Antibody mutations against an acylphosphatase

The binder covers a patch of the target made up of a helix, the neighbouring strands and an adjoining loop, with both charged and nonpolar side chains on show. The target is an acylphosphatase from a Gammaproteobacteria bacterium, and the binder is an antibody Fv. None of these binders has been made or tested, and all structures and binding effects are predictions.

Target sequence: MYCVKGFVSGRVQGVGFRYFVGRHADTHQLHGYARNLADGRVEFLLQGDKVSVQRVLEQIHRGPSYAKVNDVEVEEIEASEIESRFLTF

Starting design: VH: EVQLVESGGGLVQPGGSLRLSCAASGFTYNKSPTHWVRQAPGKGLEWVASISASGSRTYYADSVKGRFTISADTSKNTAYLQMNSLRAEDTAVYYCARAGFGLPGFGFFYWGQGTLVTVSS VL: DIQMTQSPSSLSASVGDRVTITCRASQSILSSLAWYQQKPGKAPKLLIYSADDLQSGVPSRFSGSRSGTDFTLTISSLQPEDFATYYCQQSVRSSVYTFGQGTKVEIK

Structure prediction before any mutation:
């Protein structure tokens, strides 16, 4: 079980970015969340299989068509028992 | 084919300056940070500096803060290390390196062959 | 700051020996540890990432393991081409990276 928390900078709010992350996370059976921060970034958490986390992180670096991803910062964090679906807020 | 090529090394006096370049080619995605790692003769590896893919975030080892500046020209897929106020202990082979996309702990898969910086009178 | 302490600093071994190198982090880095091999005059080469994942193209005699903040690189049967210096590296966050001091493996 592998867990990362990260932050996406750029034109990433108001462009469907959180939905984009959630869709890919669901496709790869990951748990976690994506949320807008007051400073304009999107915060995300991805937990599950390492290969699946890698694949979703690759998509986050690309972003949806209407986004411009400037930076992605990522930190490994302690995995926890999560039963909830991927959340966006 | 993925390649990293360092350039700009040479001999310089203490207090002098050099600018190193790291040209990257063959990457499918230009979204990974660039790192500088140095190795003094007969010594181990020391991380020096990193720059995010966009150039908006930079990080430095304490030993070089205030003297070295990392930058990037994303249109040229090139990172730079401006080294000022050089000291004898900065003498080292300087490598640039890049991780692939993704995971913390993924490591630096791509390395250049290094460029030698010698700081002596 | 996170310190990475490797042991031993050097070792001598014969071809066919099982070699074990350890690396201890001064605080938790979870699984965010890589192992590198470096031969004289060459750039480092990634062997193991995420503590125990073998990089593509690296022989299966290399393996990594983790117990808390203690990490181990094992070479199950040392080969002549394995004489090199080995480094661990933590990368739990993108703001700082720390290498261990290295372990030189020499032929007995």
């Amino acid at each position: 079980m592998y867990c990362v928390k990260g932050f996406v900078s750029g034109r990433v709010q108001g462009v469907g970015f959180r939905y984009f992350v959630g869709r890919h996370a669901d496709t790869h059976q990951l748990h976690g969340y994506a949320r807008n921060l007051a400073d304009g970034r999107v915060e995300f958490l991805l937990q599950g299989d390492k290969v699946s986390v890698q694949r979703v992180l690759e998509q986050i670096h690309r972003g949806p068509s209407y986004a411009k991803v400037n930076d992605v910062e990522v930190e490994e964090i302690e995995a926890s028992e999560i039963e909830s679906r991927f959340l966006t807020f | 084919e993925v390649q990293l090529v360092e350039s700009g090394g040479g001999l310089v006096q203490p207090g002098g300056s050099l600018r190193l370049s790291c040209a990257a080619s063959g990457f499918t995605y230009n979204k990974s940070p660039t790192h500088w790692v140095r190795q003094a003769p007969g010594k181990g590896l020391e991380w020096v500096a990193s720059i995010s893919a966009s150039g908006s975030r930079t990080y430095y080892a304490d030993s070089v803060k205030g003297r070295f500046t990392i930058s990037a020209d994303t249109s040229k897929n090139t990172a730079y290390l401006q080294m000022n106020s050089l000291r004898a202990e900065d003498t080292a082979v300087y490598y640039c390196a890049r991780a692939g996309f993704g995971l913390p702990g993924f490591g630096f898969f791509y390395w250049g062959q290094g460029t030698l910086v010698t700081v002596s009178s | 700051d996170i310190q990475m302490t490797q042991s031993p600093s050097s070792l001598s071994a014969s071809v066919g020996d099982r070699v074990t190198i350890t690396c201890r982090a001064s605080q938790s880095i979870l699984s965010s540890l890589a192992w590198y091999q470096q031969k004289p005059g060459k750039a480092p080469k990634l062997l193991i990432y995420s503590a125990d994942d073998l990089q593509s193209g690296v022989p299966s005699r290399f393996s990594g393991s983790r117990s808390g903040t203690d990490f181990t690189l094992t070479i199950s049967s040392l080969q002549p081409e394995d004489f090199a210096t080995y480094y661990c590296q933590q990368s739990v966050r993108s703001s700082v990276y720390t290498f261990g001091q290295g372990t030189k493996v020499e032929i007995k």

Residues are numbered sequentially along each chain, not by an antibody scheme. Binder residues are marked heavy or light. Each step mutates the running best, initially the starting design, and is compared with it.

Step 1. What happens when light Ser50, in CDR-L2, is changed to Gln? Result: Computed binding goes down sharply, and the mutation is dropped. The serine packs against target Lys50 and hydrogen-bonds to it through its backbone. The mutant has no reliable pose, so crowding by the longer side chain is only a possible explanation.

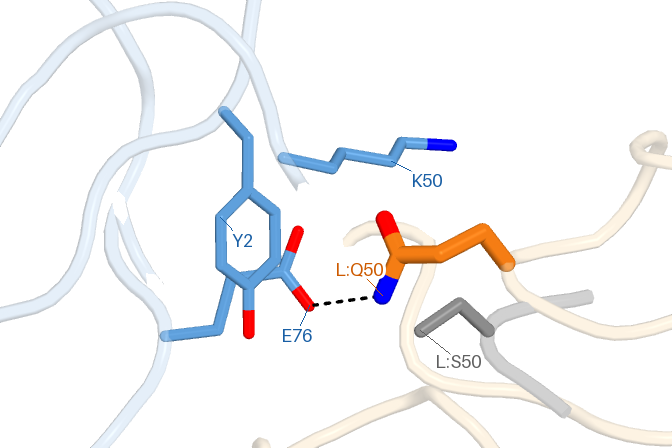
Light Ser50 to Gln, with the old side chain gray, the new one orange and target Tyr2, Lys50 and Glu76 blue. These views use one predicted model apiece and draw its polar contacts as dashes; the text follows the consensus of the predictions, so the two can differ.

Step 2. How does light Ser32 to Met, in CDR-L1, fare? Result: Computed binding goes down, so serine stays. It hydrogen-bonds to target Glu76 through both backbone and side chain. The mutant cannot be placed with confidence, but methionine lacks the hydroxyl that probably suits this acidic partner.

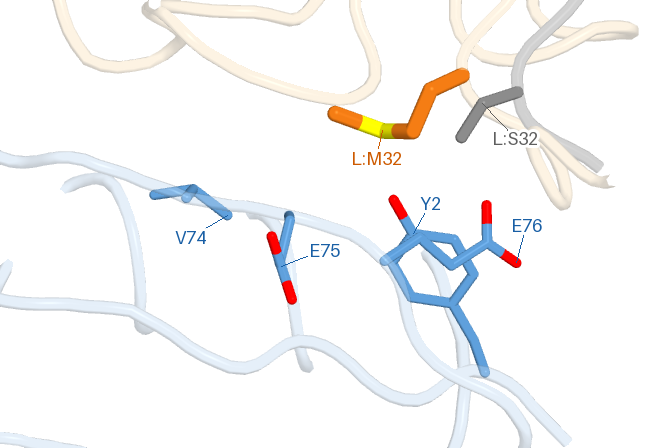
Light Ser32 to Met, with target Tyr2, Val74, Glu75 and Glu76.

Step 3. What does heavy Tyr29 to Ile do in CDR-H1? Result: Computed binding stays about level, and the running best stands. The tyrosine only grazes target Arg62, and isoleucine makes no lasting contact, so there seems little to lose.

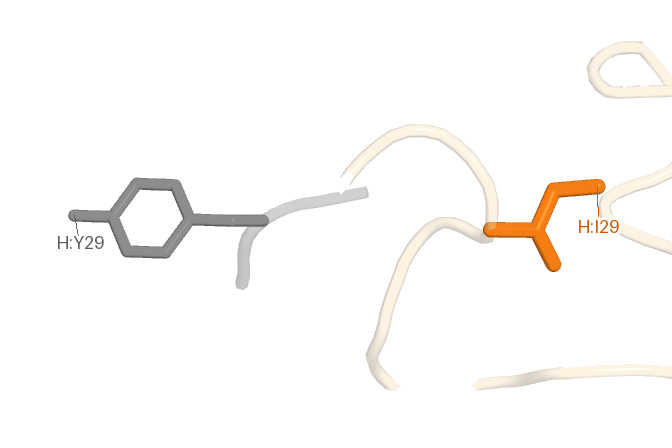
Heavy Tyr29 to Ile, with the old binder overlaid on the new pose and no target residue near enough to draw.

Step 4. What if CDR-H3 takes on a charge, with heavy Gly102 to Asp? Result: There is no real change in computed binding, and glycine remains. Glycine brushes target Leu57, His61 and Val74, while aspartate brushes His61, Val72 and Val74 without forming a salt bridge. Heavy Phe101 gains packing on target Gln54, to no evident benefit.

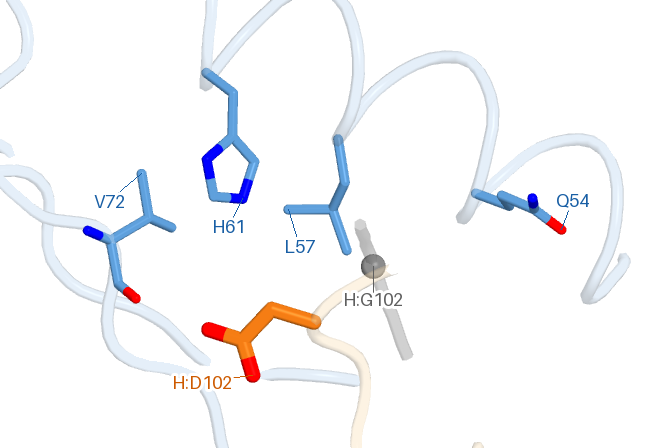
Heavy Gly102 to Asp, with target Gln54, Leu57, His61 and Val72.

Step 5. What follows from light Ile29 to Thr, in CDR-L1? Result: Computed binding holds steady, and the mutation is not kept. Either residue makes only glancing contact with target Glu76, so the new hydroxyl apparently finds no use. Heavy Ser54 stops packing on target Asn70 without apparent cost.

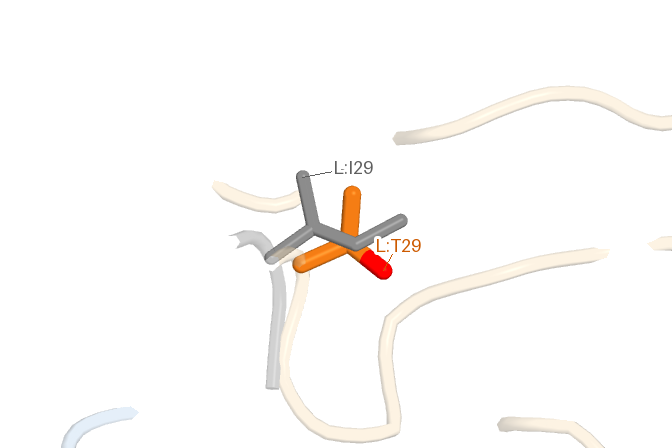
Light Ile29 to Thr, with no target residue near enough to draw.

Step 6. What about heavy Gly102 to Pro, in CDR-H3? Result: Computed binding goes up, making this the running best. Proline itself only skims target His61. Next door, heavy Phe101 trades packing on His61 for target Gln54 and Leu57, while light Asp52 loses its salt bridge to target Lys50. These mixed changes do not clearly explain the gain, but proline restricts the backbone and may hold the loop in a useful shape.

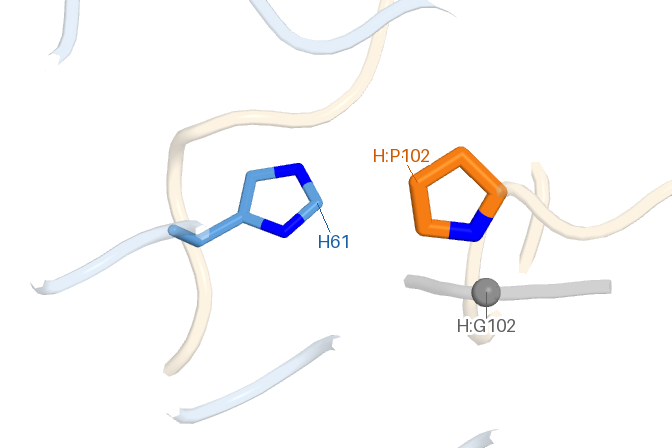
Heavy Gly102 to Pro, with target His61 and the old binder overlaid on the new pose.

Step 7. How does CDR-H2 respond to heavy Ser56 to Asn? Result: Computed binding is much the same, and serine is retained. Its hydrogen bond to target Asp71 gives way to faint contact with Asn70 and Asp71. That bond seems dispensable, perhaps because other CDR-H2 residues also hold Asp71.

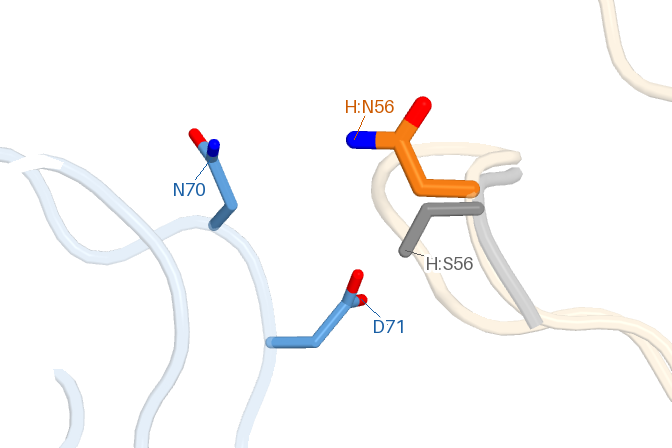
Heavy Ser56 to Asn, with target Asn70 and Asp71.

Step 8. What comes of reversing a CDR-L2 charge, with light Asp53 to Lys? Result: Computed binding goes down steeply, so aspartate stays. It forms a salt bridge with target Lys50. No dependable pose emerges for the mutant, but replacing that attraction with like-charge repulsion is a likely cause.

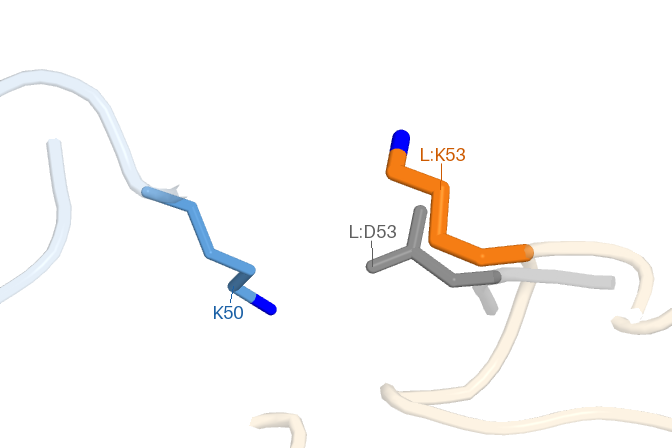
Light Asp53 to Lys, with target Lys50.

Step 9. What is the effect of heavy Phe101 to Leu, in CDR-H3? Result: Computed binding hardly moves, and the running best is unchanged. Phenylalanine lies against target Gln54, Leu57 and Glu58 on the helix, whereas the smaller leucine keeps only Glu58. New packing by heavy Pro102 on target His61 and heavy Phe106 on target Gln54 may compensate.

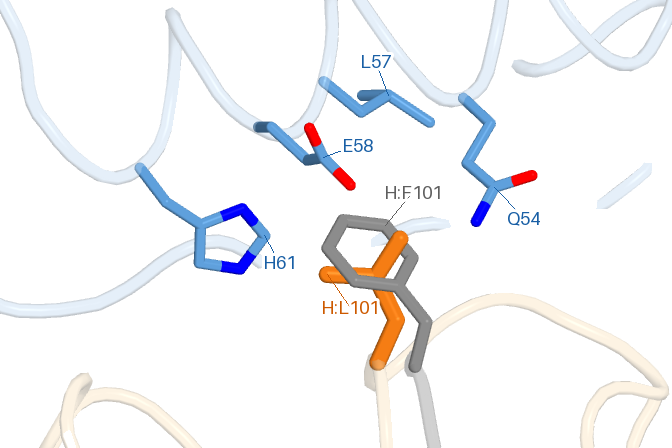
Heavy Phe101 to Leu, with target Gln54, Leu57, Glu58 and His61.

Step 10. What does the neutral substitution light Asp53 to Thr do? Result: Computed binding goes down, and the mutation is discarded. The salt bridge to target Lys50 dwindles to marginal contact, and heavy Tyr29 loses a hydrogen bond to target His61. Removing the charge costs less than reversing it, which suggests that electrostatics matters here.

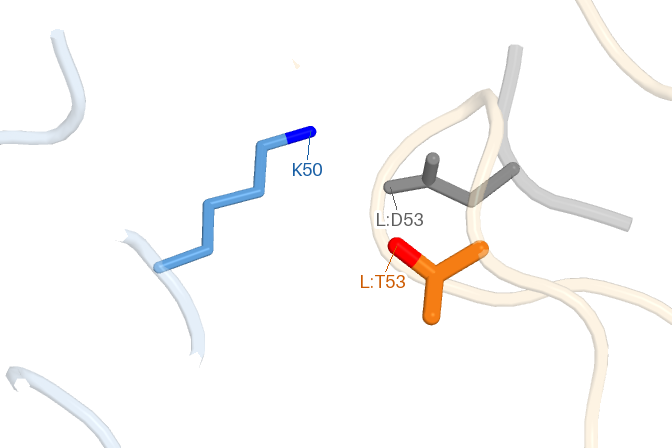
Light Asp53 to Thr, with target Lys50.

Step 11. How does heavy Lys31 to Asn play out in CDR-H1? Result: Up goes computed binding, and the mutation joins heavy Pro102 in the running best. Lysine merely packs on target His61. Asparagine hydrogen-bonds to His61 and to the backbones of His61 and Val69, packs along target Val69 through Asp71, and pairs its own backbone with that of target Val72. Heavy Ala53 gains a backbone hydrogen bond to target Asp71, although heavy Ser52 loses its bond there. The short amide probably fits between helix and strand, reaching their backbone groups.

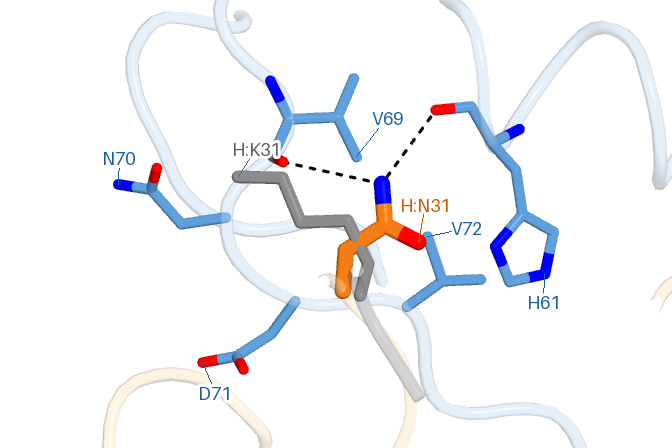
Heavy Lys31 to Asn, with target His61, Val69, Asn70, Asp71 and Val72 and the old binder overlaid on the new pose.

Step 12. What happens with light Ser50 to Trp, in CDR-L2? Result: Computed binding goes down a long way, so serine remains. In the running best it scarcely meets target Tyr2 and Lys50, while tryptophan packs on both and hydrogen-bonds to Tyr2. However, heavy Asn31 loses contacts with target Val69 and Asn70. Given the glutamine result too, bulk here may disturb how the whole antibody sits.

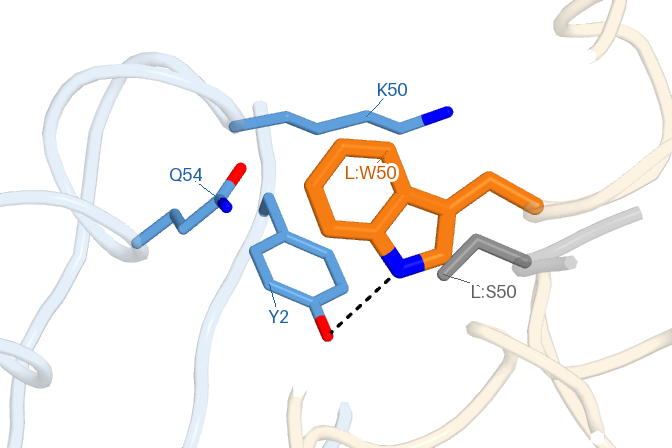
Light Ser50 to Trp, with target Tyr2, Lys50 and Gln54.

Step 13. Where does heavy Pro104 to Thr, in CDR-H3, lead? Result: Computed binding goes up, and the mutation is carried forward. By this stage the proline only brushes target Tyr2, whereas threonine hydrogen-bonds to target His61. Its hydroxyl, perhaps helped by a freer backbone, seems to outweigh heavy Phe101 losing its packing on target Glu58.

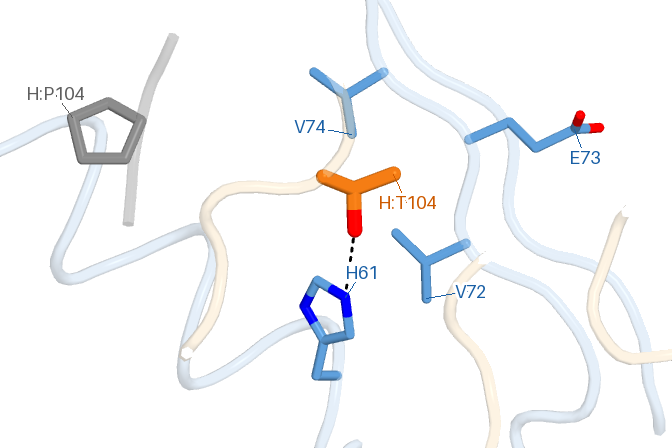
Heavy Pro104 to Thr, with target His61, Val72, Glu73 and Val74 and the old binder overlaid on the new pose.

Step 14. What does heavy Phe101 to His do to this design? Result: Computed binding is essentially unchanged, and phenylalanine stays. It now has only slight contact with target His61, and histidine has no consistent partner. As with leucine, the phenyl ring appears replaceable.

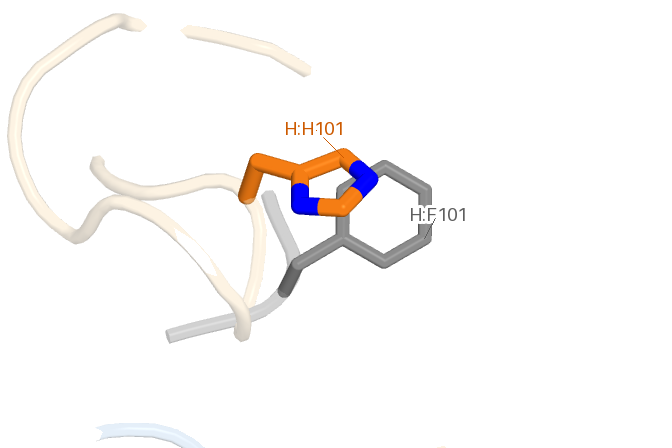
Heavy Phe101 to His, with no target residue near enough to draw.

Step 15. How does heavy Ser32 to Met, in CDR-H1, turn out? Result: Computed binding goes down, and the running best stands. Both residues only graze target His61, so the cost looks indirect. Heavy Asn31 loses packing on target Asp71, heavy Pro102 on target Glu58, and light Ser94 loses a backbone hydrogen bond to target Glu75. The longer side chain may nudge the surrounding loops.

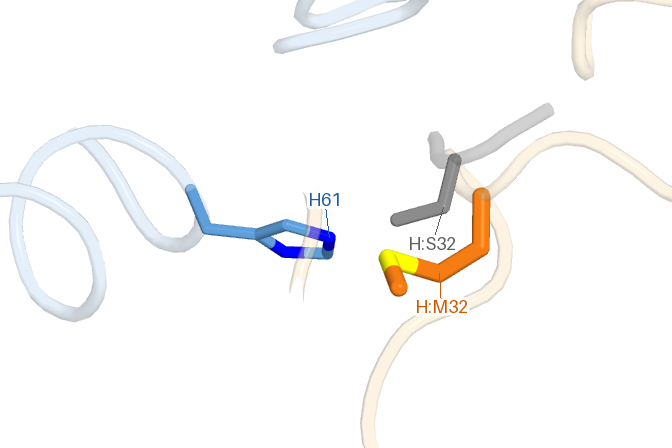
Heavy Ser32 to Met, with target His61.

Step 16. What results from heavy Ser54 to Tyr, in CDR-H2? Result: Computed binding goes down heavily, so serine is kept. Its backbone and side chain both hydrogen-bond to target Asp71, while tyrosine instead packs on target Asn70. Heavy Asn31 also loses its bonds to the backbones of target His61 and Val69, suggesting that the ring pushes both loops out of place.

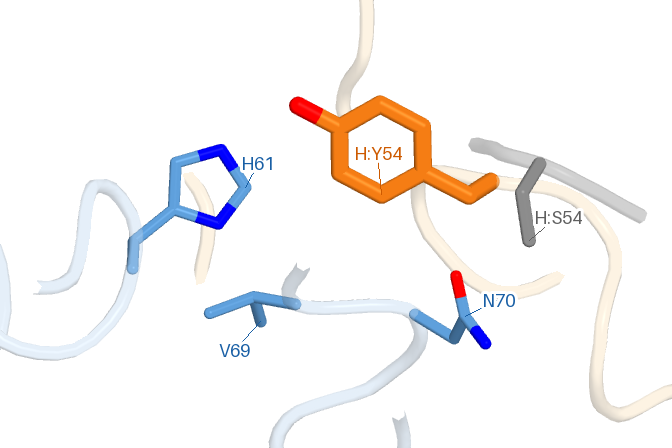
Heavy Ser54 to Tyr, with target His61, Val69 and Asn70 and the old binder overlaid on the new pose.

Step 17. What if heavy Asn31 is changed to Leu? Result: Computed binding goes down, and asparagine stays. Leucine packs on target His61, Val69 and Asn70 but makes none of asparagine's hydrogen bonds. Heavy Ala53, Ser54 and Ser56 also lose bonds to target Asp71. Since the two side chains are similar in size, the amide probably makes the difference.

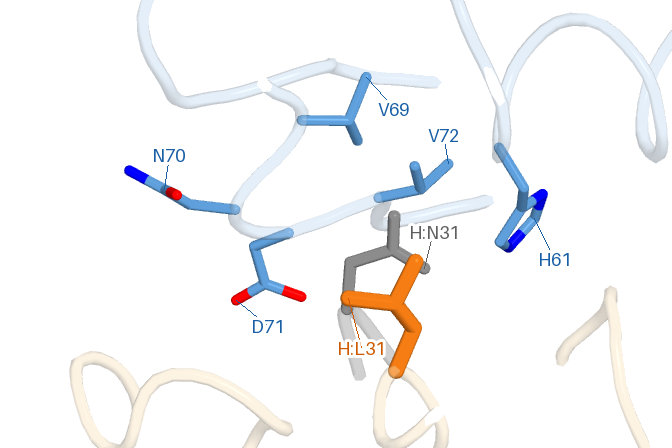
Heavy Asn31 to Leu, with target His61, Val69, Asn70, Asp71 and Val72.

The best design overall comes from step 13 and carries heavy Lys31 to Asn, Gly102 to Pro and Pro104 to Thr. Its computed binding is far above that of the start, and its interface is predicted with confidence.

Final design: VH: EVQLVESGGGLVQPGGSLRLSCAASGFTYNNSPTHWVRQAPGKGLEWVASISASGSRTYYADSVKGRFTISADTSKNTAYLQMNSLRAEDTAVYYCARAGFPLTGFGFFYWGQGTLVTVSS VL: DIQMTQSPSSLSASVGDRVTITCRASQSILSSLAWYQQKPGKAPKLLIYSADDLQSGVPSRFSGSRSGTDFTLTISSLQPEDFATYYCQQSVRSSVYTFGQGTKVEIK

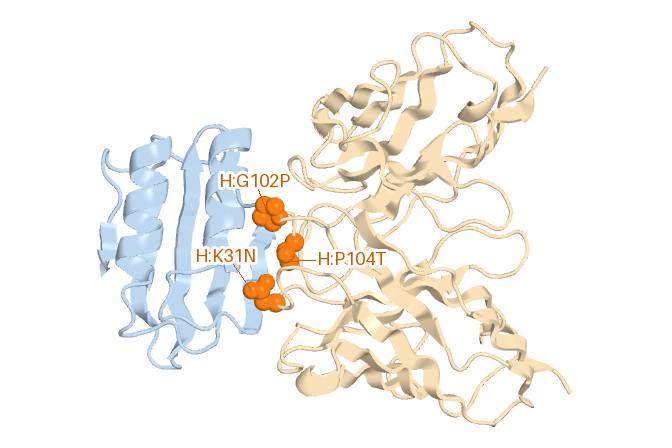
The final complex, with the target pale blue, the binder pale orange and side chains that differ from the start as orange spheres.

What does this target want from a binder? On the heavy chain, the predictions favor a short amide at 31 to bond with the target backbone at His61 and Val69, a serine at 54 for target Asp71, a proline at 102 and a threonine at 104 for target His61. On the light chain, they favor an acid at 53 facing target Lys50, a small residue at 50 and a serine at 32 for target Glu76. Salt bridges from heavy Arg57 to target Glu73 and light Arg93 to target Glu75 also support the modelled interface, though neither position is varied.

Heavy 29, 56 and 101 and light 29 tolerate the substitutions tried. The predictions argue against bulk at light 50, heavy 54 or position 32 of either chain, against a nonpolar residue at heavy 31, and against removing or, especially, reversing the charge at light 53.